Designing a minibinder against an isochorismatase-like protein

A tyrosine on a target loop is the landmark of this site, with a proline and a leucine nearby and several charged side chains around the patch. The target is an isochorismatase-like domain-containing protein from Alcaligenaceae, and the binder is a 70-residue minibinder with three helices. All structures and effects here come from a prediction model, so real binding may differ.

Target sequence: MRIQFDKAALLIVDVQDSLLPYIHQAEQMHAKVLWLCKLAEYLKLPTVISEHCVDKIGGTNQAVSAAAAGAQVFQKRSFSAVRDGLVERTLLKDKAHVIVCGMESHVCVLQTCLDLLAKGKTVYLVRDAVSSRKRSNIKLAMARLRQAGAIVVSTEMVAFELMASADHPSFSSVLKQLIK

Starting binder: GVVVSPETEAALREALRRFRAGVDRGASPLDEDLNDAFWFVIYELVADQVPDPLEAEFRALPRRNARQHQ

The predicted pose of the binder on its target:
């Protein structure tokens, strides 16, 4: 199923400053997460940020927080954000399509996505905007989530599906500023 | 404070020693020894198994690389 804007929200999982340097291809993943934040601001796409154990590991990366300043922040202690009430306690309650990025692919991203699928959500996993400490765990997480029914997409696929048409009011701006 | 077994405290002190040594020699955050030590401490922090003095020691170590990718 193609992403439908009126049913969709962006979920940014645990992109926390203190962990980010220790993630495989952190620079590339971080750039793509920022890219999605900027897209969401252009399109006015509702956005939720999850934060894991903030009292222990600190908050979301400063650039991501700034780029997604209007996002709803959800703090959790379980690996699955859904287990701690992500759906019931955020705007995701009313969204059928959840576009997921962040880290770690094989821990919080994996378990959150599995639980979102179990709640009947359509999950769009943004492959170029997720990562883990090790490349092998990224690959295993992708394989498991694809088998579970998650739809694996790229950041550009997200943008074009949300806009749906070259006639979209933001199409020229998104192409010029985000798509090279 | 958290009170932990002598085995857990010894493992934490060794992980902190390895992490500090890696930081002091300028190792990449992805250096296998430094990365493993870092994540051991992170997992123990998340599990609330790090006594306050060791948590303070860990937090004093520099971790600013992510902010430079803005």

The binder's second helix runs past the target's L19, Y22 and C53, while its third helix reaches the target's P21 and K56. Each variant is built on the running best, initially the starting binder, and compared with it. Substitutions are always in the binder.

1. R to H at position 59. This third-helix arginine lies against the target's K56 and hydrogen-bonds to the backbone of D55 and K56. The substitution appears to impair predicted binding severely. No reliable bound arrangement emerges, perhaps because histidine is too short to reach those backbone groups.

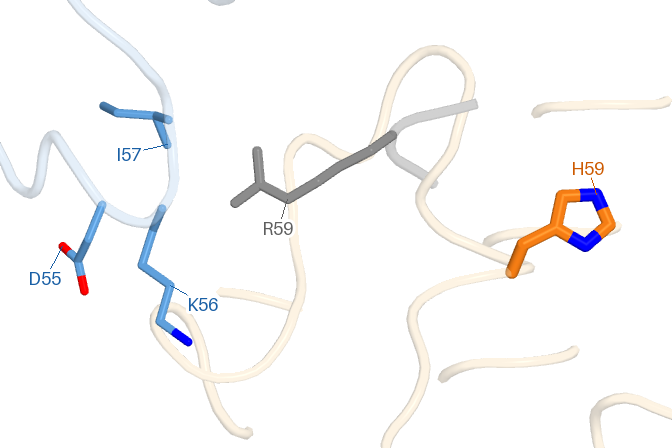
R to H at position 59, overlaid on the earlier pose near the target's D55, K56 and I57, with the old side chain gray, the new one orange and target residues blue. In every panel, a dashed line is a polar contact in that particular model; a bond that most other predictions lack is treated as absent in the text.

2. L to F at position 45. The leucine, in the second helix, rests against the target's K56. Relative to the running best, the variant is predicted to bind much worse. Its placement is uncertain, and a rigid ring may fit poorly beside the lysine.

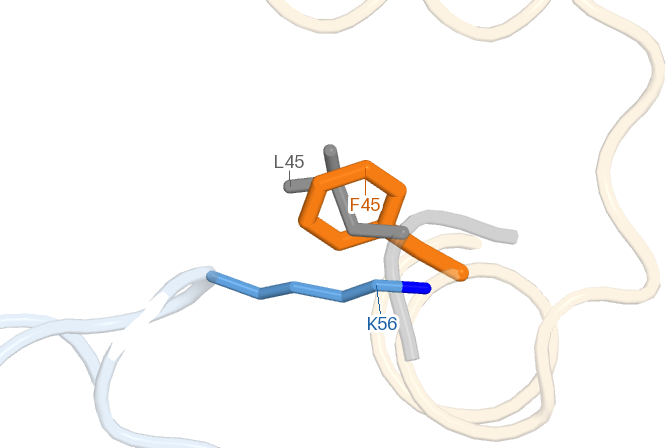
L to F at position 45, beside the target's K56.

3. V to A at position 46. This second-helix valine touches the target's C53. Predicted affinity after the substitution: improved. Alanine keeps that contact, and its backbone hydrogen-bonds to the target's R77. Binder D36 gains a salt bridge to target K134 and binder W39 a hydrogen bond to the target's Y22 backbone, although binder Y43 and R59 lose some contacts. The smaller side chain probably lets the helix settle differently. This becomes the running best.

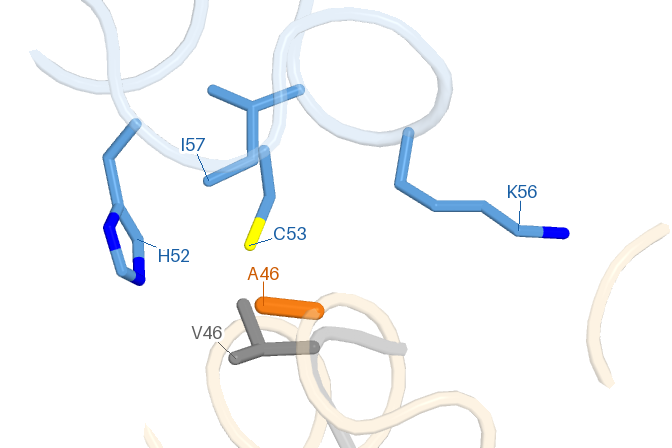
V to A at position 46, among the target's H52, C53, K56 and I57.

4. A to G at position 47. This alanine, late in the second helix, grazes the target's R77. The substitution appears to weaken modelled binding sharply. The model cannot settle on a complex. So faint a contact hardly explains that, but glycine's flexibility may loosen the helix.

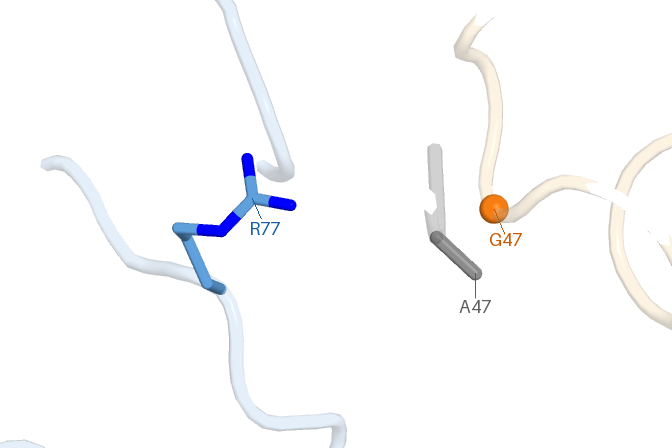
A to G at position 47, overlaid on the earlier pose by the target's R77.

5. E to R at position 32, F to L at 38 and R to E at 64. The glutamate brushes the target's K134, the phenylalanine covers its L19 and Y22, and the arginine meets its P21. Relative to the running best, this combination is expected to bind far worse. No dependable pose is found. Either charge reversal or the missing ring could be responsible.

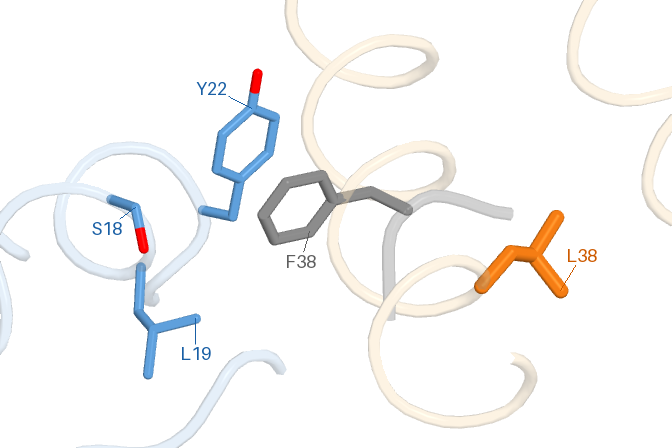
F to L at position 38, overlaid on the earlier pose near the target's S18, L19 and Y22.

6. A to Q at position 47. Again, the alanine makes only slight contact with the target's R77. Predicted affinity after the substitution: reduced. Glutamine skims the target's F79 instead, which explains little. With both a smaller and a larger residue faring worse, compact, helix-favoring alanine seems to suit this spot.

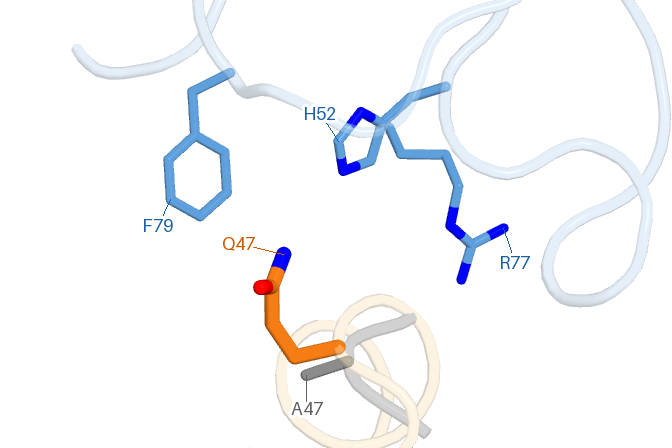
A to Q at position 47, near the target's H52, R77 and F79.

7. W to V at position 39. This second-helix tryptophan spans the target's L19, Y22, I23, E104 and R133, and hydrogen-bonds to the Y22 backbone. The substitution appears to damage predicted binding badly. The binder has no clear docking position, plausibly because valine supplies neither the broad surface nor the ring NH.

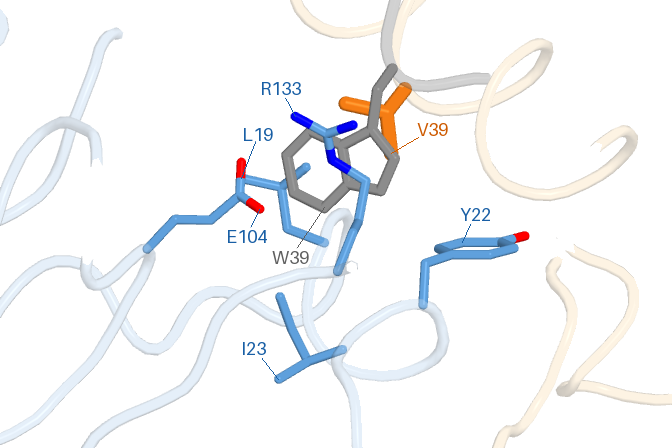
W to V at position 39, among the target's L19, Y22, I23, E104 and R133.

8. F to Y at position 19. This first-helix phenylalanine leans on the target's Y22. Relative to the running best, the variant is predicted to bind much worse. The new tyrosine hydrogen-bonds to Y22, but binder L30 and A66 lose contact with target I23 and L20, respectively. Accommodating the hydroxyl may shift the binder at a cost the bond cannot repay.

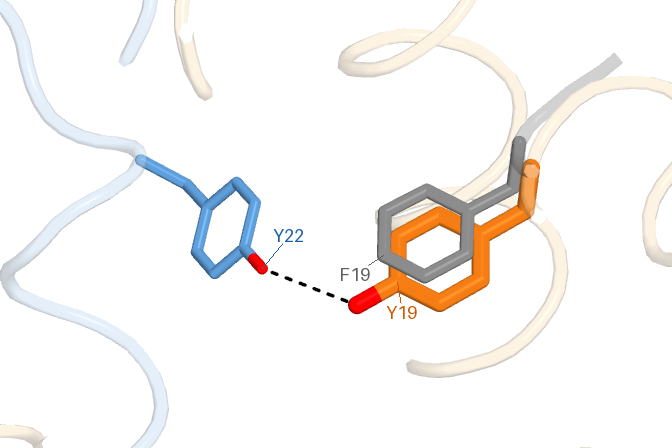
F to Y at position 19, next to the target's Y22.

9. F to Y at position 19, D to Y at 36 and E to D at 55. The phenylalanine contacts the target's Y22, the aspartate pairs with its R133 and K134, and the glutamate pairs with its K56. Computed affinity after these substitutions: greatly reduced. No trustworthy complex results. Tyrosine at 19 was already costly alone, so the effect of altering the acids is unclear.

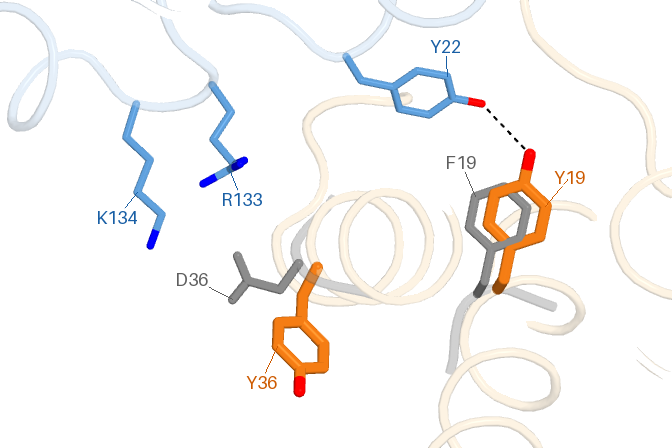
F to Y at position 19 and D to Y at 36, with the target's Y22, R133 and K134.

10. P to K at position 29, D to E at 36 and A to F at 46. The loop proline sits against the target's P21 and Y22, the aspartate bridges to its R133 and K134, and the alanine meets its C53 and R77. The trio appears to impair modelled binding heavily. The pose is unresolved. Crowding at 46 would fit the earlier gain from alanine, but that cause is not isolated.

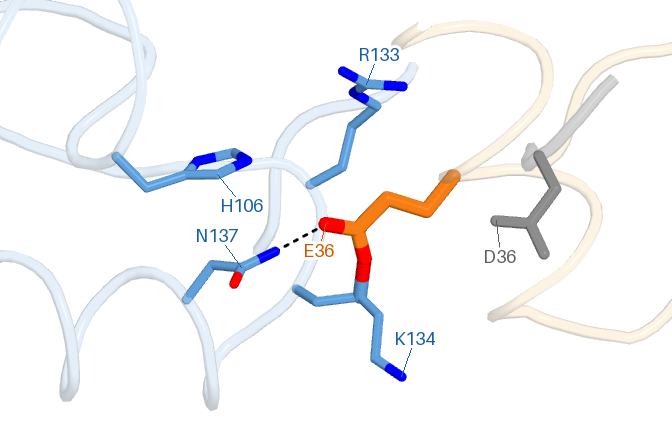
D to E at position 36, near the target's H106, R133, K134 and N137.

11. F to H at position 19, F to L at 38 and I to L at 42. Together, the original residues cover the target's L19 and Y22. Relative to the running best, the variant is expected to bind far worse. The model places it with little certainty. Reshaping so much of the hydrophobic patch probably spoils the fit, though no single substitution can be blamed.

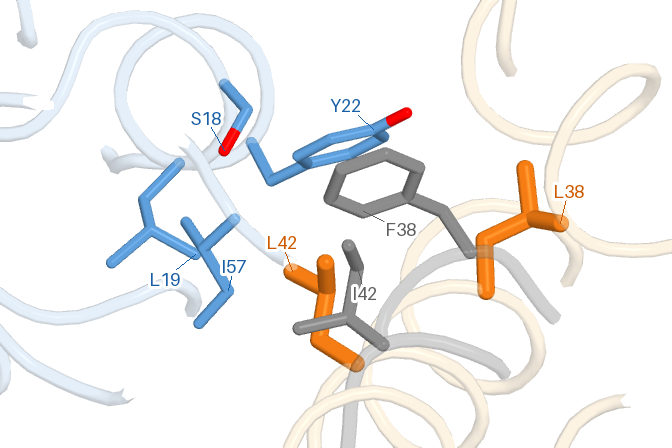
F to L at position 38 and I to L at 42, facing the target's S18, L19, Y22 and I57.

12. N to H at position 65. This third-helix asparagine just reaches the target's P21. Predicted affinity after the substitution: essentially unchanged. Histidine makes no lasting target contact, so little seems to be lost or gained. The running best keeps asparagine.

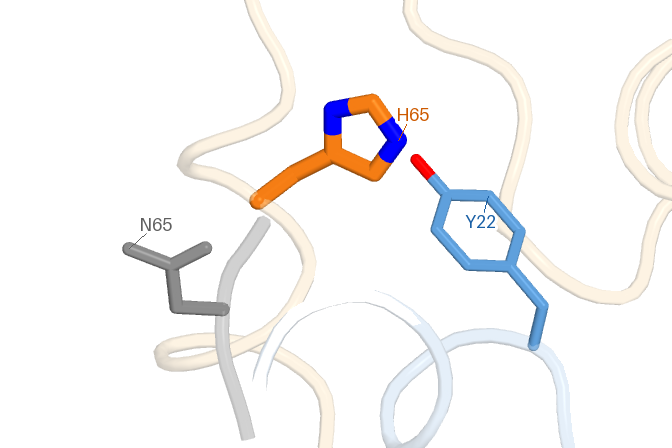
N to H at position 65, with the earlier binder overlaid on the new pose near the target's Y22.

13. L to V at position 30. This loop leucine lies against the target's Y22 and I23. The substitution appears to have little effect on predicted binding. Valine only brushes the target's P21, Y22 and I23, suggesting that close hydrophobic contact here is dispensable. Leucine stays.

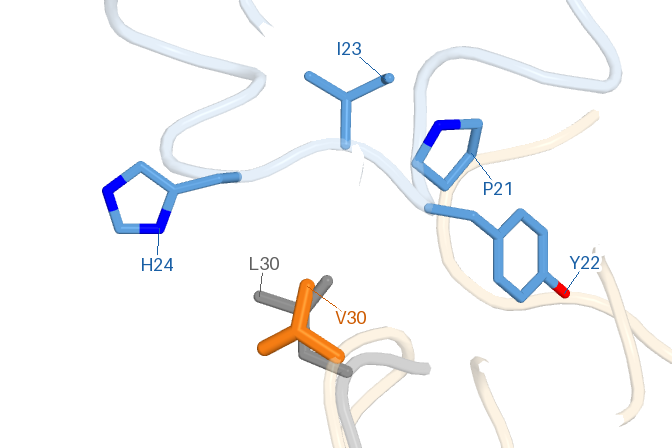
L to V at position 30, alongside the target's P21, Y22, I23 and H24.

14. L to F at position 34. This second-helix leucine flanks the target's Y22. Relative to the running best, the variant is predicted to bind much worse. No convincing pose forms, possibly because the space around Y22 cannot take another ring here.

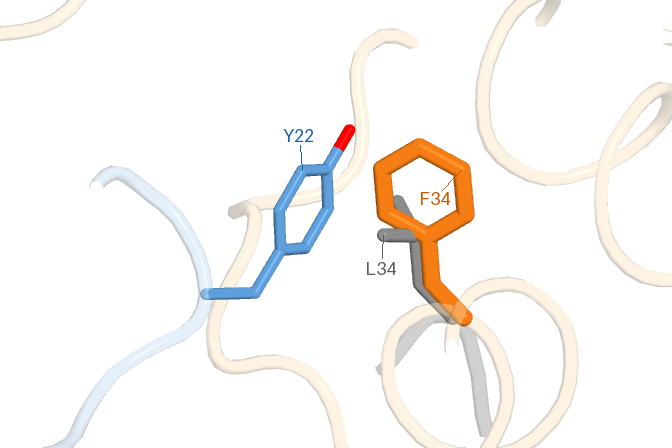
L to F at position 34, beside the target's Y22.

15. P to R at position 62. This third-helix proline has no persistent target contact. Predicted affinity after the substitution: improved. Arginine lightly touches the target's S18 and Y22, and binder N65 gains a hydrogen bond to Y22, while binder R59 and A66 lose contacts. Removing proline may help the helix as much as arginine's reach does. This is the new running best.

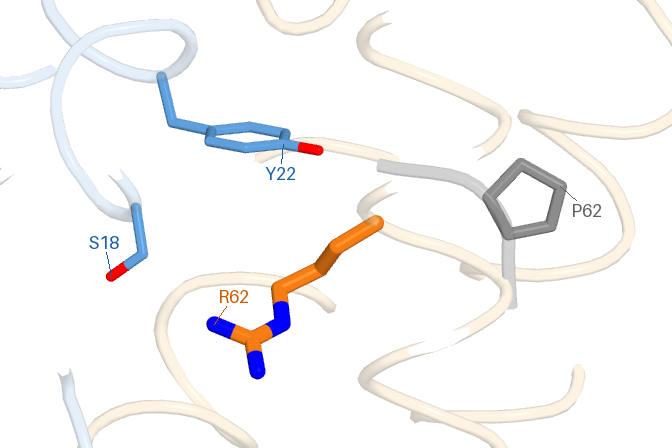
P to R at position 62, near the target's S18 and Y22.

16. L to D at position 30, L to I at 34 and E to M at 55. The first leucine contacts the target's Y22, I23 and H24, the second its Y22, and the glutamate forms a salt bridge with its K56. The combination appears to weaken modelled binding greatly. None of the replacements holds a target contact, and extra contacts from binder R59 and R62 seem unable to compensate. The individual costs cannot be separated.

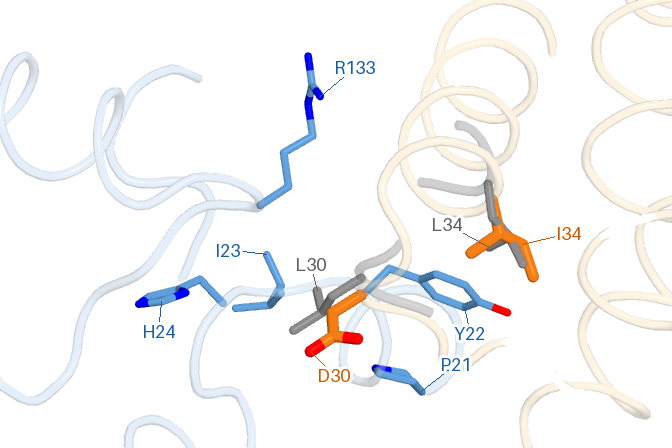
L to D at position 30 and L to I at 34, near the target's P21, Y22, I23, H24 and R133.

17. N to H at position 65. With arginine at 62, this asparagine now hydrogen-bonds to the target's Y22. Relative to the running best, the variant is predicted to bind about the same. Histidine keeps the bond and adds ring contact with Y22, but binder D48 loses its salt bridge to target K56, among other shifts. These may cancel out, and the substitution is not kept.

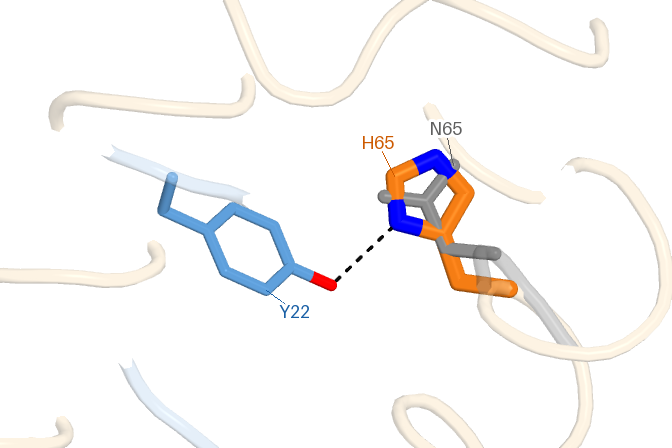
N to H at position 65, next to the target's Y22.

18. L to Q at position 30, V to F at 41 and N to H at 65. The leucine touches the target's Y22, I23 and H24, the second-helix valine has no regular target contact, and the asparagine bonds to target Y22. Predicted affinity after these substitutions: improved. Glutamine hydrogen-bonds to the target's P21 and I23 backbone, histidine bonds to and rests against Y22, and phenylalanine stays off the interface. Binder D48 loses its pairing with target K56 and sits near the like-charged D55. Since histidine alone was neutral, glutamine's bonds are a plausible source of the gain, but phenylalanine or the combination could matter too. All three are kept.

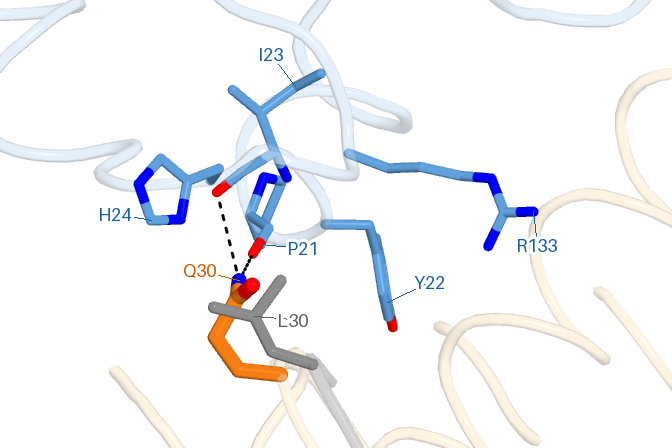
L to Q at position 30, alongside the target's P21, Y22, I23, H24 and R133.

The best design overall is variant 18, which carries Q30, F41, A46, R62 and H65. It is predicted to bind far better than the starting binder, with a confidently modelled interface.

Final binder: GVVVSPETEAALREALRRFRAGVDRGASPQDEDLNDAFWFFIYELAADQVPDPLEAEFRALRRRHARQHQ

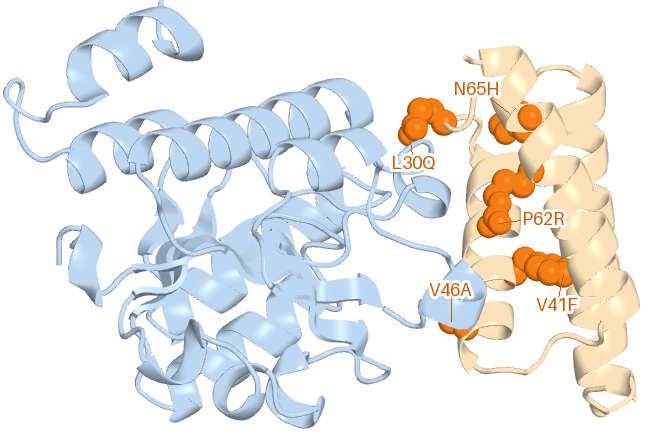
The final complex, with the target pale blue, the binder pale orange and side chains that differ from the start as orange spheres.

The predictions favor a closely fitted hydrophobic surface around the target's L19 and Y22, built from binder F19, P29, L34, F38, W39 and I42. Single substitutions most directly support phenylalanine at 19, leucine at 34 and tryptophan at 39.

Toward the target's C53, K56 and R77, they favor leucine at binder position 45, small alanines at 46 and 47, and a long arginine at 59. At the rim, the best model uses arginine at 62 and hydrogen-bonding side chains at 30 and 65. Binder acids at 36, 48 and 55 pair with the target's basic residues, though none was tested alone.

The changes to avoid, on these predictions, are a hydroxyl at binder position 19, phenylalanine at 34 or 45, a small side chain at 39, histidine at 59, and glycine or glutamine at 47.